How does an antibody cover a surface where charges, which are costly to strip of water, lie beside oily groups that readily shed it? That was the problem posed by this site on the iron-only hydrogenase system regulator, whose helices and strands mixed charged, polar and hydrophobic side chains.

The target sequence: MKKVAVISAILEEPKECQFKFNEVVSGFKGIIKGRMGIPCEEEGVSIVCIAVVGEMDTINSLTGKLGNIPHVSVKTSISKKEV

The starting antibody Fv: VH: QVQLVQSGAEVKKPGASVKVSCKAFGYTFTKHYIHWVRQAPGQGLEWVGWIRLKSGTTNYAQKFQGRVTMTRDTSISTAYMELSRLRSDDTAVYYCARDSDWYPNLAIWGQGTMVTVSS VL: DIQMTQSPSSVSASVGDRVTIACRASESIFNDLNWYQQRPGKAPQLLIYAASYLHSGVPSRFSGSGSGTDFTLTINSLQPEDFATYYCQQIYSPHSTFGGGTKLEIK

Predicted complex (target, then binder):
Amino acid sequence: MKKVAVISAILEEPKECQFKFNEVVSGFKGIIKGRMGIPCEEEGVSIVCIAVVGEMDTINSLTGKLGNIPHVSVKTSISKKEV
Amino acid sequence: QVQLVQSGAEVKKPGASVKVSCKAFGYTFTKHYIHWVRQAPGQGLEWVGWIRLKSGTTNYAQKFQGRVTMTRDTSISTAYMELSRLRSDDTAVYYCARDSDWYPNLAIWGQGTMVTVSS
Amino acid sequence: DIQMTQSPSSVSASVGDRVTIACRASESIFNDLNWYQQRPGKAPQLLIYAASYLHSGVPSRFSGSGSGTDFTLTINSLQPEDFATYYCQQIYSPHSTFGGGTKLEIK
């Protein structure tokens, strides 16, 4: 059963973690519906939001892998609605 | 002010090696990368690779793998690029460039070093 | 490697014109795209990062847009000092690549 979710991430050190972040996300292309990135120059971080639709286990796997990257803070909000 | 100053022009024969230096001024923190980008006469920009100044870890474009070596000496804030087995199509201006304080863009560039390989 | 294709390869325009330069990636790079200006005989200079964010000190007549594979650089009210070559660069992959450049010539 597919779920709708938003993964919010903060890249605390973009030049150290952006490439690994992108590599992990690319392994989950099948569930990615959209992505928005905002560089926050004064704070020295990048904010990345990823819209996903996929199986719960796949969404949890992506969340877990992103959270294991040094300098990446991640939280996932999952819709109660099933699709 | 932060600036990058590169070594002078070089003329080499095919088969030789060249080592270009890039000295940073105005505080270079070890959290930075140095990228090397070349430009043949009348041509566009070509990324050669980067070196992470803290660790010395490198990443090279596939085209240059096996011929390029990037190093640094953090005690004198200097990065180096050595290109071996030179050929005439290696004739180019070689730039070093530094990322900004926080984002992987090339905010600060050296003046360029012309390397001419003539047969 | 991710291929970056710029078009046109050159463009002629007059002072005061609005100019649009395109850059296309061979696969999605989201907004991980920078733009550089290179004046003749000079090193490149950063104009725009993250597709649409102006680097400090860049005039507001420059703007960038796009996400995914299709990106544009727009210069509103072209000035004589804007005569240069413009390059896009993807920083999505650790193996970065540049577009082939667009030469802007003033009529």

HC and LC mark the binder's heavy and light chains, each numbered sequentially. All structures and binding effects here were inferred by computation, not observed.

## Round 1: HC Trp102

We began in CDR-H3, with serine in place of HC Trp102, whose rings lay against target Pro14, Pro39, Cys40, Glu41, Gly44 and Val45. The mutation was predicted to leave the binder far less able to bind, so the starting design remained the incumbent, our best so far. No reliable complex emerged. Serine was probably too small to cover that surface.

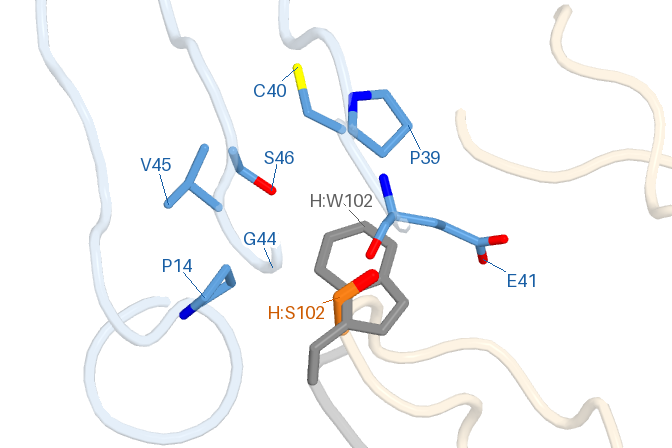
Serine (new side chain, orange) in place of HC Trp102 (old, gray), with target residues (blue) including Pro14, Pro39 and Glu41. Dashes in these pictures mark polar contacts in a single prediction; a bond that most other predictions lack is treated as absent in the text.

## Round 2: LC Tyr53

Next came leucine in place of LC Tyr53, which rested on target Pro39 from CDR-L2. Carrying it, the binder was severely impaired in predicted binding relative to the incumbent, and could not be placed with confidence. Proline often stacks against aromatic faces, something branched leucine presumably could not reproduce.

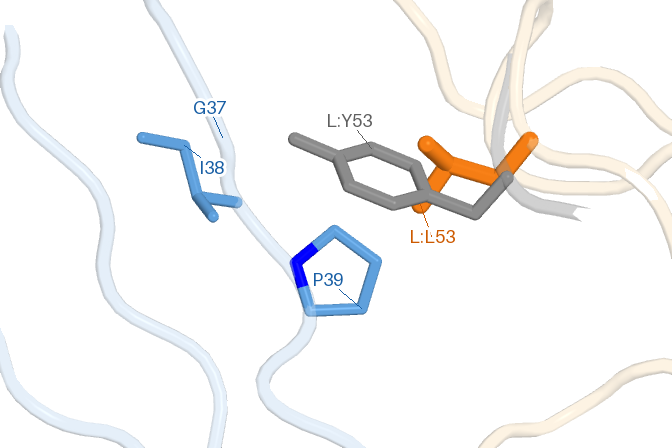
Leucine in place of LC Tyr53, with target Gly37, Ile38 and Pro39.

## Round 3: LC Phe30 and Asp32

CDR-L1 received lysine in place of LC Phe30 and threonine in place of LC Asp32. The phenylalanine had leaned on target Arg35, while the aspartate formed a salt bridge with that arginine and hydrogen-bonded to target Asn22. In modelled binding, the pair made the binder far inferior to the incumbent, with no trustworthy pose. Adding positive charge and removing negative charge beside an arginine may have hurt, though neither mutation was tested alone.

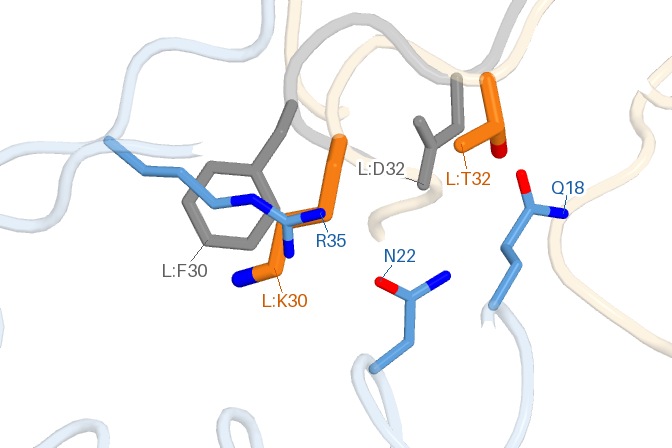
Lysine and threonine in place of LC Phe30 and Asp32, with target Gln18, Asn22 and Arg35.

## Round 4: HC Arg52 and Asp99

This round put leucine in place of HC Arg52 in CDR-H2 and serine in place of HC Asp99 in CDR-H3. The originals formed salt bridges with target Glu16 and Lys15, respectively. So edited, the binder was expected to bind less strongly than the incumbent. Leucine found no stable partner, and serine only grazed Lys15. New packing of HC Tyr33 and Trp50 against target Phe19 apparently could not repay the combined loss.

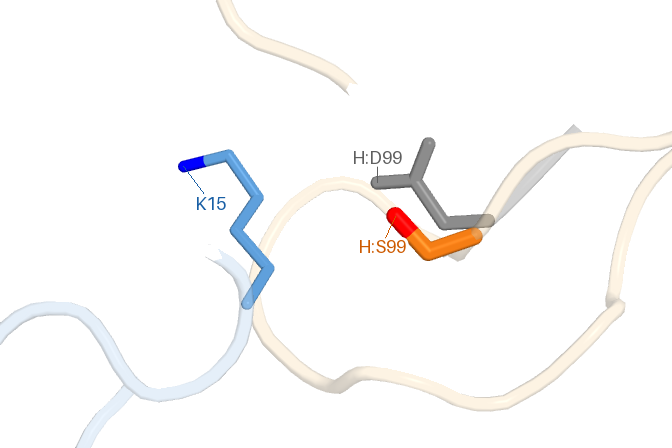
Serine in place of HC Asp99, with target Lys15.

## Round 5: HC Tyr33 and LC Asp32

Tryptophan in place of HC Tyr33, a CDR-H1 residue that skimmed target Lys15 and Glu16, came with asparagine in place of LC Asp32, the partner of target Asn22 and Arg35. Together they yielded a tighter predicted binder, which became the incumbent. Tryptophan settled against target Phe19, while asparagine gave up the salt bridge and hydrogen-bonded to target Gln18 and Asn22. The larger ring, the amide's ability to both donate and accept hydrogen bonds, or both could have helped.

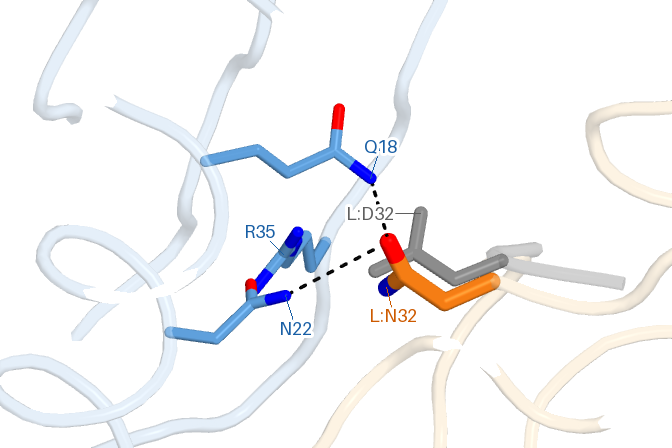
Asparagine in place of LC Asp32, with target Gln18, Asn22 and Arg35.

## Round 6: HC Pro104

Back in CDR-H3, isoleucine went in place of HC Pro104, which touched target Pro14, Lys15 and Gln18. The variant was computed to be better able to bind, and took over as incumbent. Isoleucine met target Lys15 and Phe19, and the hydrogen bonds around that lysine rearranged. Hydrophobic contact with Phe19 plausibly helped, as might releasing the backbone from proline's constraint.

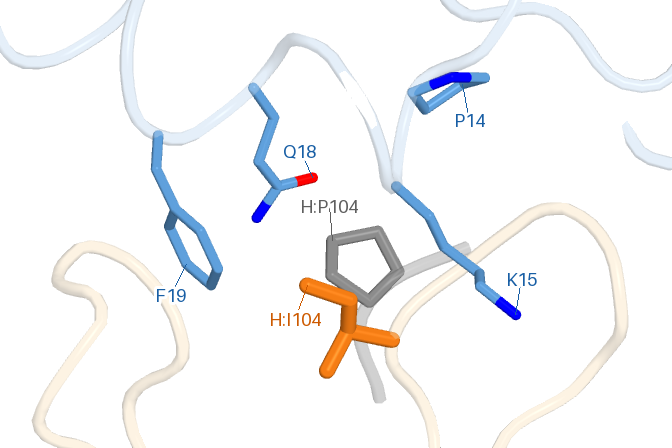
Isoleucine in place of HC Pro104, with target Pro14, Lys15, Gln18 and Phe19.

## Round 7: HC His32

Then came tyrosine in place of HC His32 in CDR-H1, by now only brushing target Lys15. With it, the binder was essentially unchanged in predicted binding, and the incumbent stayed. Tyrosine was similarly peripheral, suggesting that neither ring contributed much.

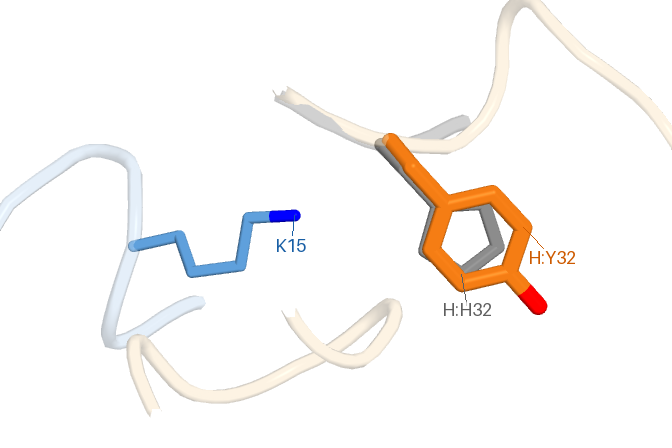
Tyrosine in place of HC His32, with target Lys15.

## Round 8: LC Phe30 and Tyr49

Tryptophan went in place of both LC Phe30, which lay against target Arg35, and framework residue LC Tyr49, which touched target Pro39 and hydrogen-bonded to Glu41. In predicted binding, this made the binder inferior to the incumbent. LC Trp30 spread across target Ile32, Gly34 and Arg35. LC Trp49 touched Pro39 and Glu41 without the hydrogen bond, and LC Ala50 lost contact with Pro39. Those losses may have outweighed the added packing, but the mutations were not separated.

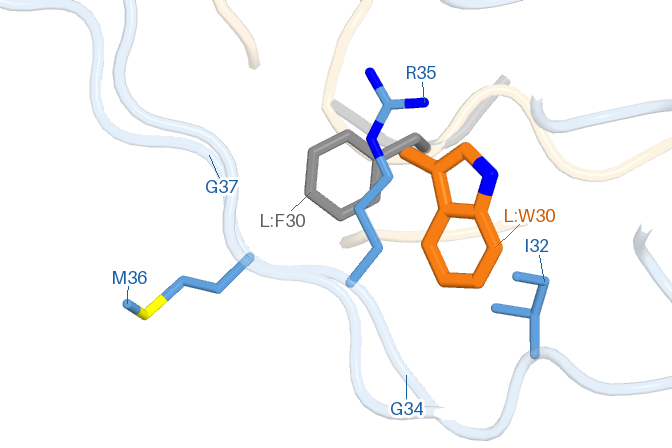
Tryptophan in place of LC Phe30, with target Ile32 and Gly34 through Gly37.

## Round 9: HC Arg52

Here the mutation was lysine in place of HC Arg52, the salt-bridge partner of target Glu16. With this change, the binder was expected to bind more strongly, and it became the incumbent. Lysine kept the bridge, and LC Asn32 regained a hydrogen bond to target Asn22 that had lapsed. The contacts did not clearly explain the preference for lysine.

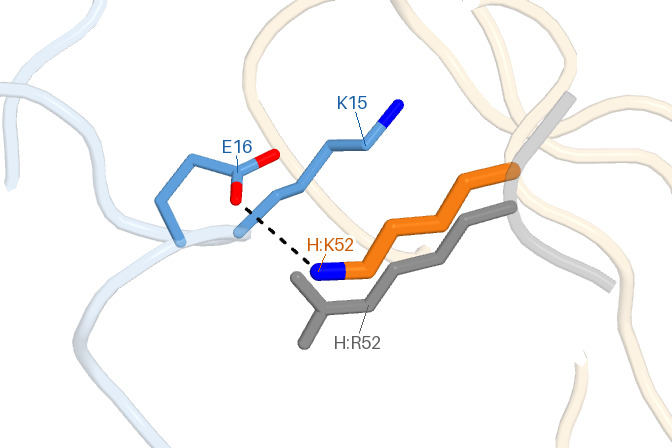
Lysine in place of HC Arg52, with target Lys15 and Glu16.

## Round 10: LC Pro94

CDR-L3 received phenylalanine in place of LC Pro94, which sat against target Phe19. This yielded a looser predicted binder than the incumbent. The new ring reached target Phe19 and Glu23, but CDR-L1 lost contacts with target Asn22, Met36 and Gly37. Perhaps compact, rigid proline seated the light chain better.

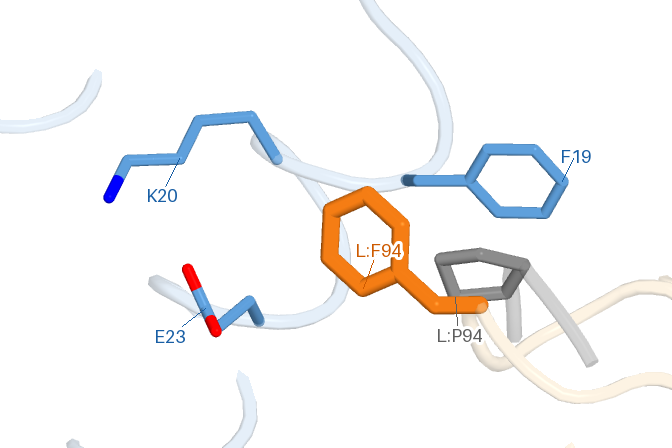
Phenylalanine in place of LC Pro94, with target Phe19, Lys20 and Glu23.

## Round 11: HC Trp102, with an acid

Glutamate went in place of HC Trp102, then covering target Pro39, Cys40, Glu41 and Gly44. The variant was modelled as less able to bind than the incumbent. Glutamate gained a backbone hydrogen bond to target Lys15 but, of the old partners, kept only Gly44. Lost packing seemed the likely cost.

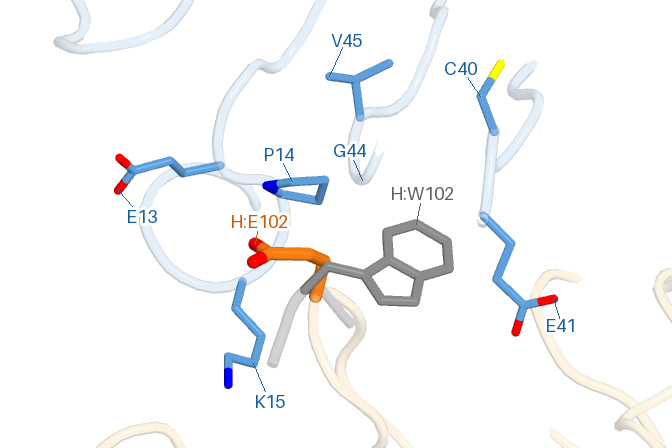
Glutamate in place of HC Trp102, with target residues including Lys15, Glu41 and Gly44.

## Round 12: HC Trp102, with a base

Lysine in place of HC Trp102 brought the opposite charge to that same patch. Carrying it, the binder was impaired in computed binding relative to the incumbent. Lysine formed a salt bridge with target Glu13 and a backbone hydrogen bond to Lys15, yet also retained only Gly44 of the old patch. Neither charge, it appeared, could replace a broad aromatic surface.

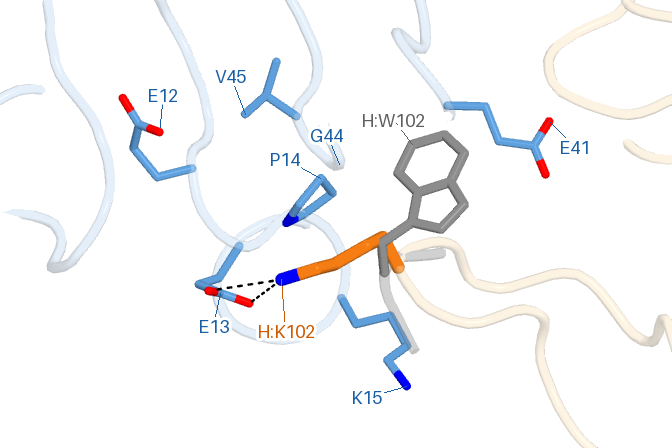
Lysine in place of HC Trp102, with target residues including Glu13, Lys15 and Gly44.

## Round 13: LC Phe30

Next was aspartate in place of LC Phe30, which lay along target Arg35, Met36 and Gly37. Predicted binding was on par with the incumbent, which was retained. Aspartate touched Arg35 and formed a salt bridge with it, plausibly offsetting the lost ring contacts.

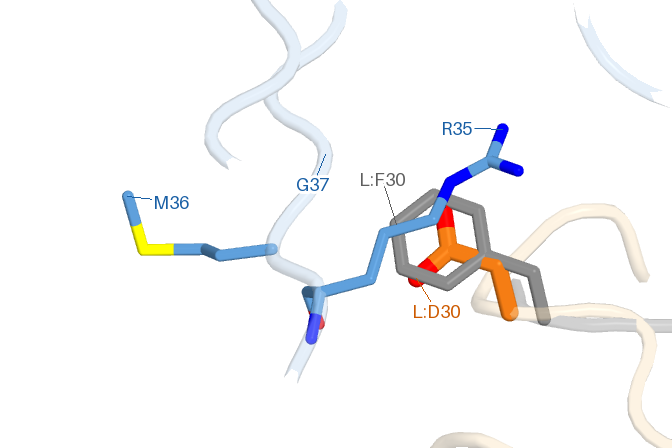
Aspartate in place of LC Phe30, with target Arg35, Met36 and Gly37.

## Round 14: LC Tyr92 and Ser93

CDR-L3 took serine in place of LC Tyr92 and glycine in place of LC Ser93. The tyrosine had packed against and hydrogen-bonded to target Asn22, while Ser93 scarcely reached target Phe19. So edited, the binder was expected to bind less strongly than the incumbent. LC Ser92 kept only its backbone hydrogen bond to Asn22, and glycine remained marginal. Lost tyrosine contacts or a floppier loop could have been responsible.

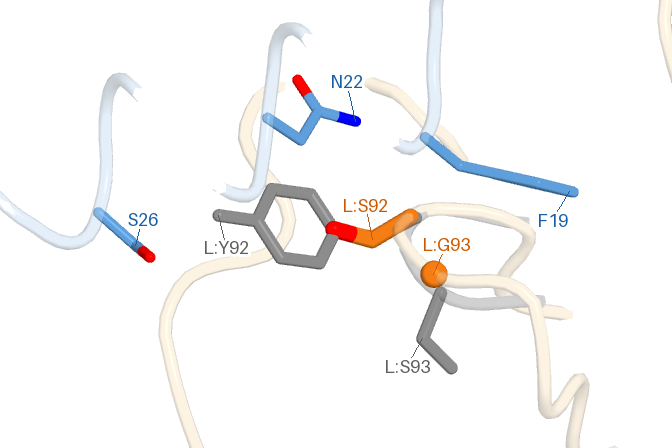
Serine and glycine in place of LC Tyr92 and Ser93, with target Phe19, Asn22 and Ser26.

## Round 15: HC Ile104

Lysine went in place of HC Ile104, which rested against target Phe19. This yielded a far looser predicted binder than the incumbent, with no dependable pose. A positive charge was probably ill suited beside that ring and target Lys15.

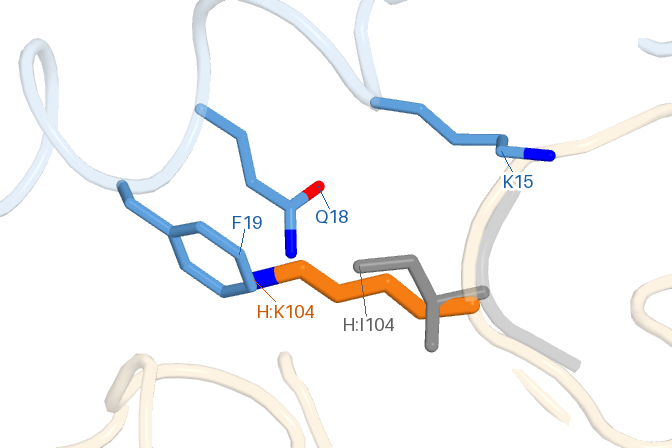
Lysine in place of HC Ile104, laid onto the earlier design's pose, with target Lys15, Gln18 and Phe19.

## What the predictions favored

The best design was the incumbent from round 9, with a confidently modelled interface and far better predicted binding than the start. It carried tryptophan in place of HC Tyr33, lysine in place of HC Arg52, isoleucine in place of HC Pro104 and asparagine in place of LC Asp32.

Its sequence: VH: QVQLVQSGAEVKKPGASVKVSCKAFGYTFTKHWIHWVRQAPGQGLEWVGWIKLKSGTTNYAQKFQGRVTMTRDTSISTAYMELSRLRSDDTAVYYCARDSDWYINLAIWGQGTMVTVSS VL: DIQMTQSPSSVSASVGDRVTIACRASESIFNNLNWYQQRPGKAPQLLIYAASYLHSGVPSRFSGSGSGTDFTLTINSLQPEDFATYYCQQIYSPHSTFGGGTKLEIK

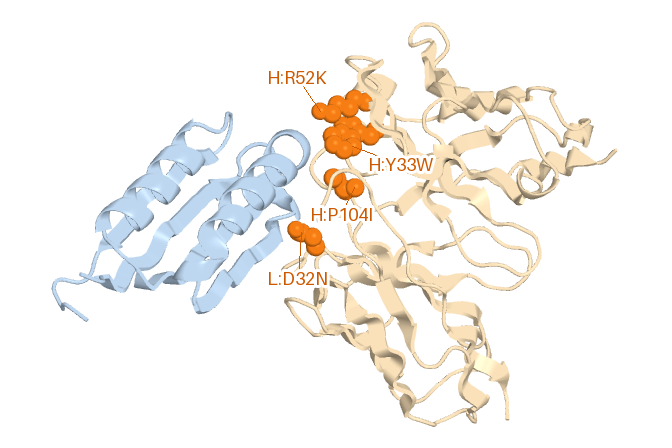
The final complex, with the target pale blue, the binder pale orange and side chains that differ from the start as orange spheres.

The predictions favored covering two hydrophobic patches. Around target Pro39, that meant aromatic rings at HC Trp102 and LC Tyr53, probably supported by LC Tyr49. Around target Phe19, it meant nonpolar HC Ile104 and compact LC Pro94, alongside HC Trp33, whose benefit was not separated from that of LC Asn32.

They also favored matched polar partners: HC Asp99 for target Lys15, HC Lys52 for target Glu16, and LC Asn32 and Tyr92 for target Asn22. There was latitude at HC His32, which tolerated tyrosine, and LC Phe30, which tolerated aspartate. The changes to avoid were shrinking or charging HC Trp102, trading the ring of LC Tyr53 for leucine, putting positive charge at HC Ile104, and adding light-chain bulk at the expense of existing contacts.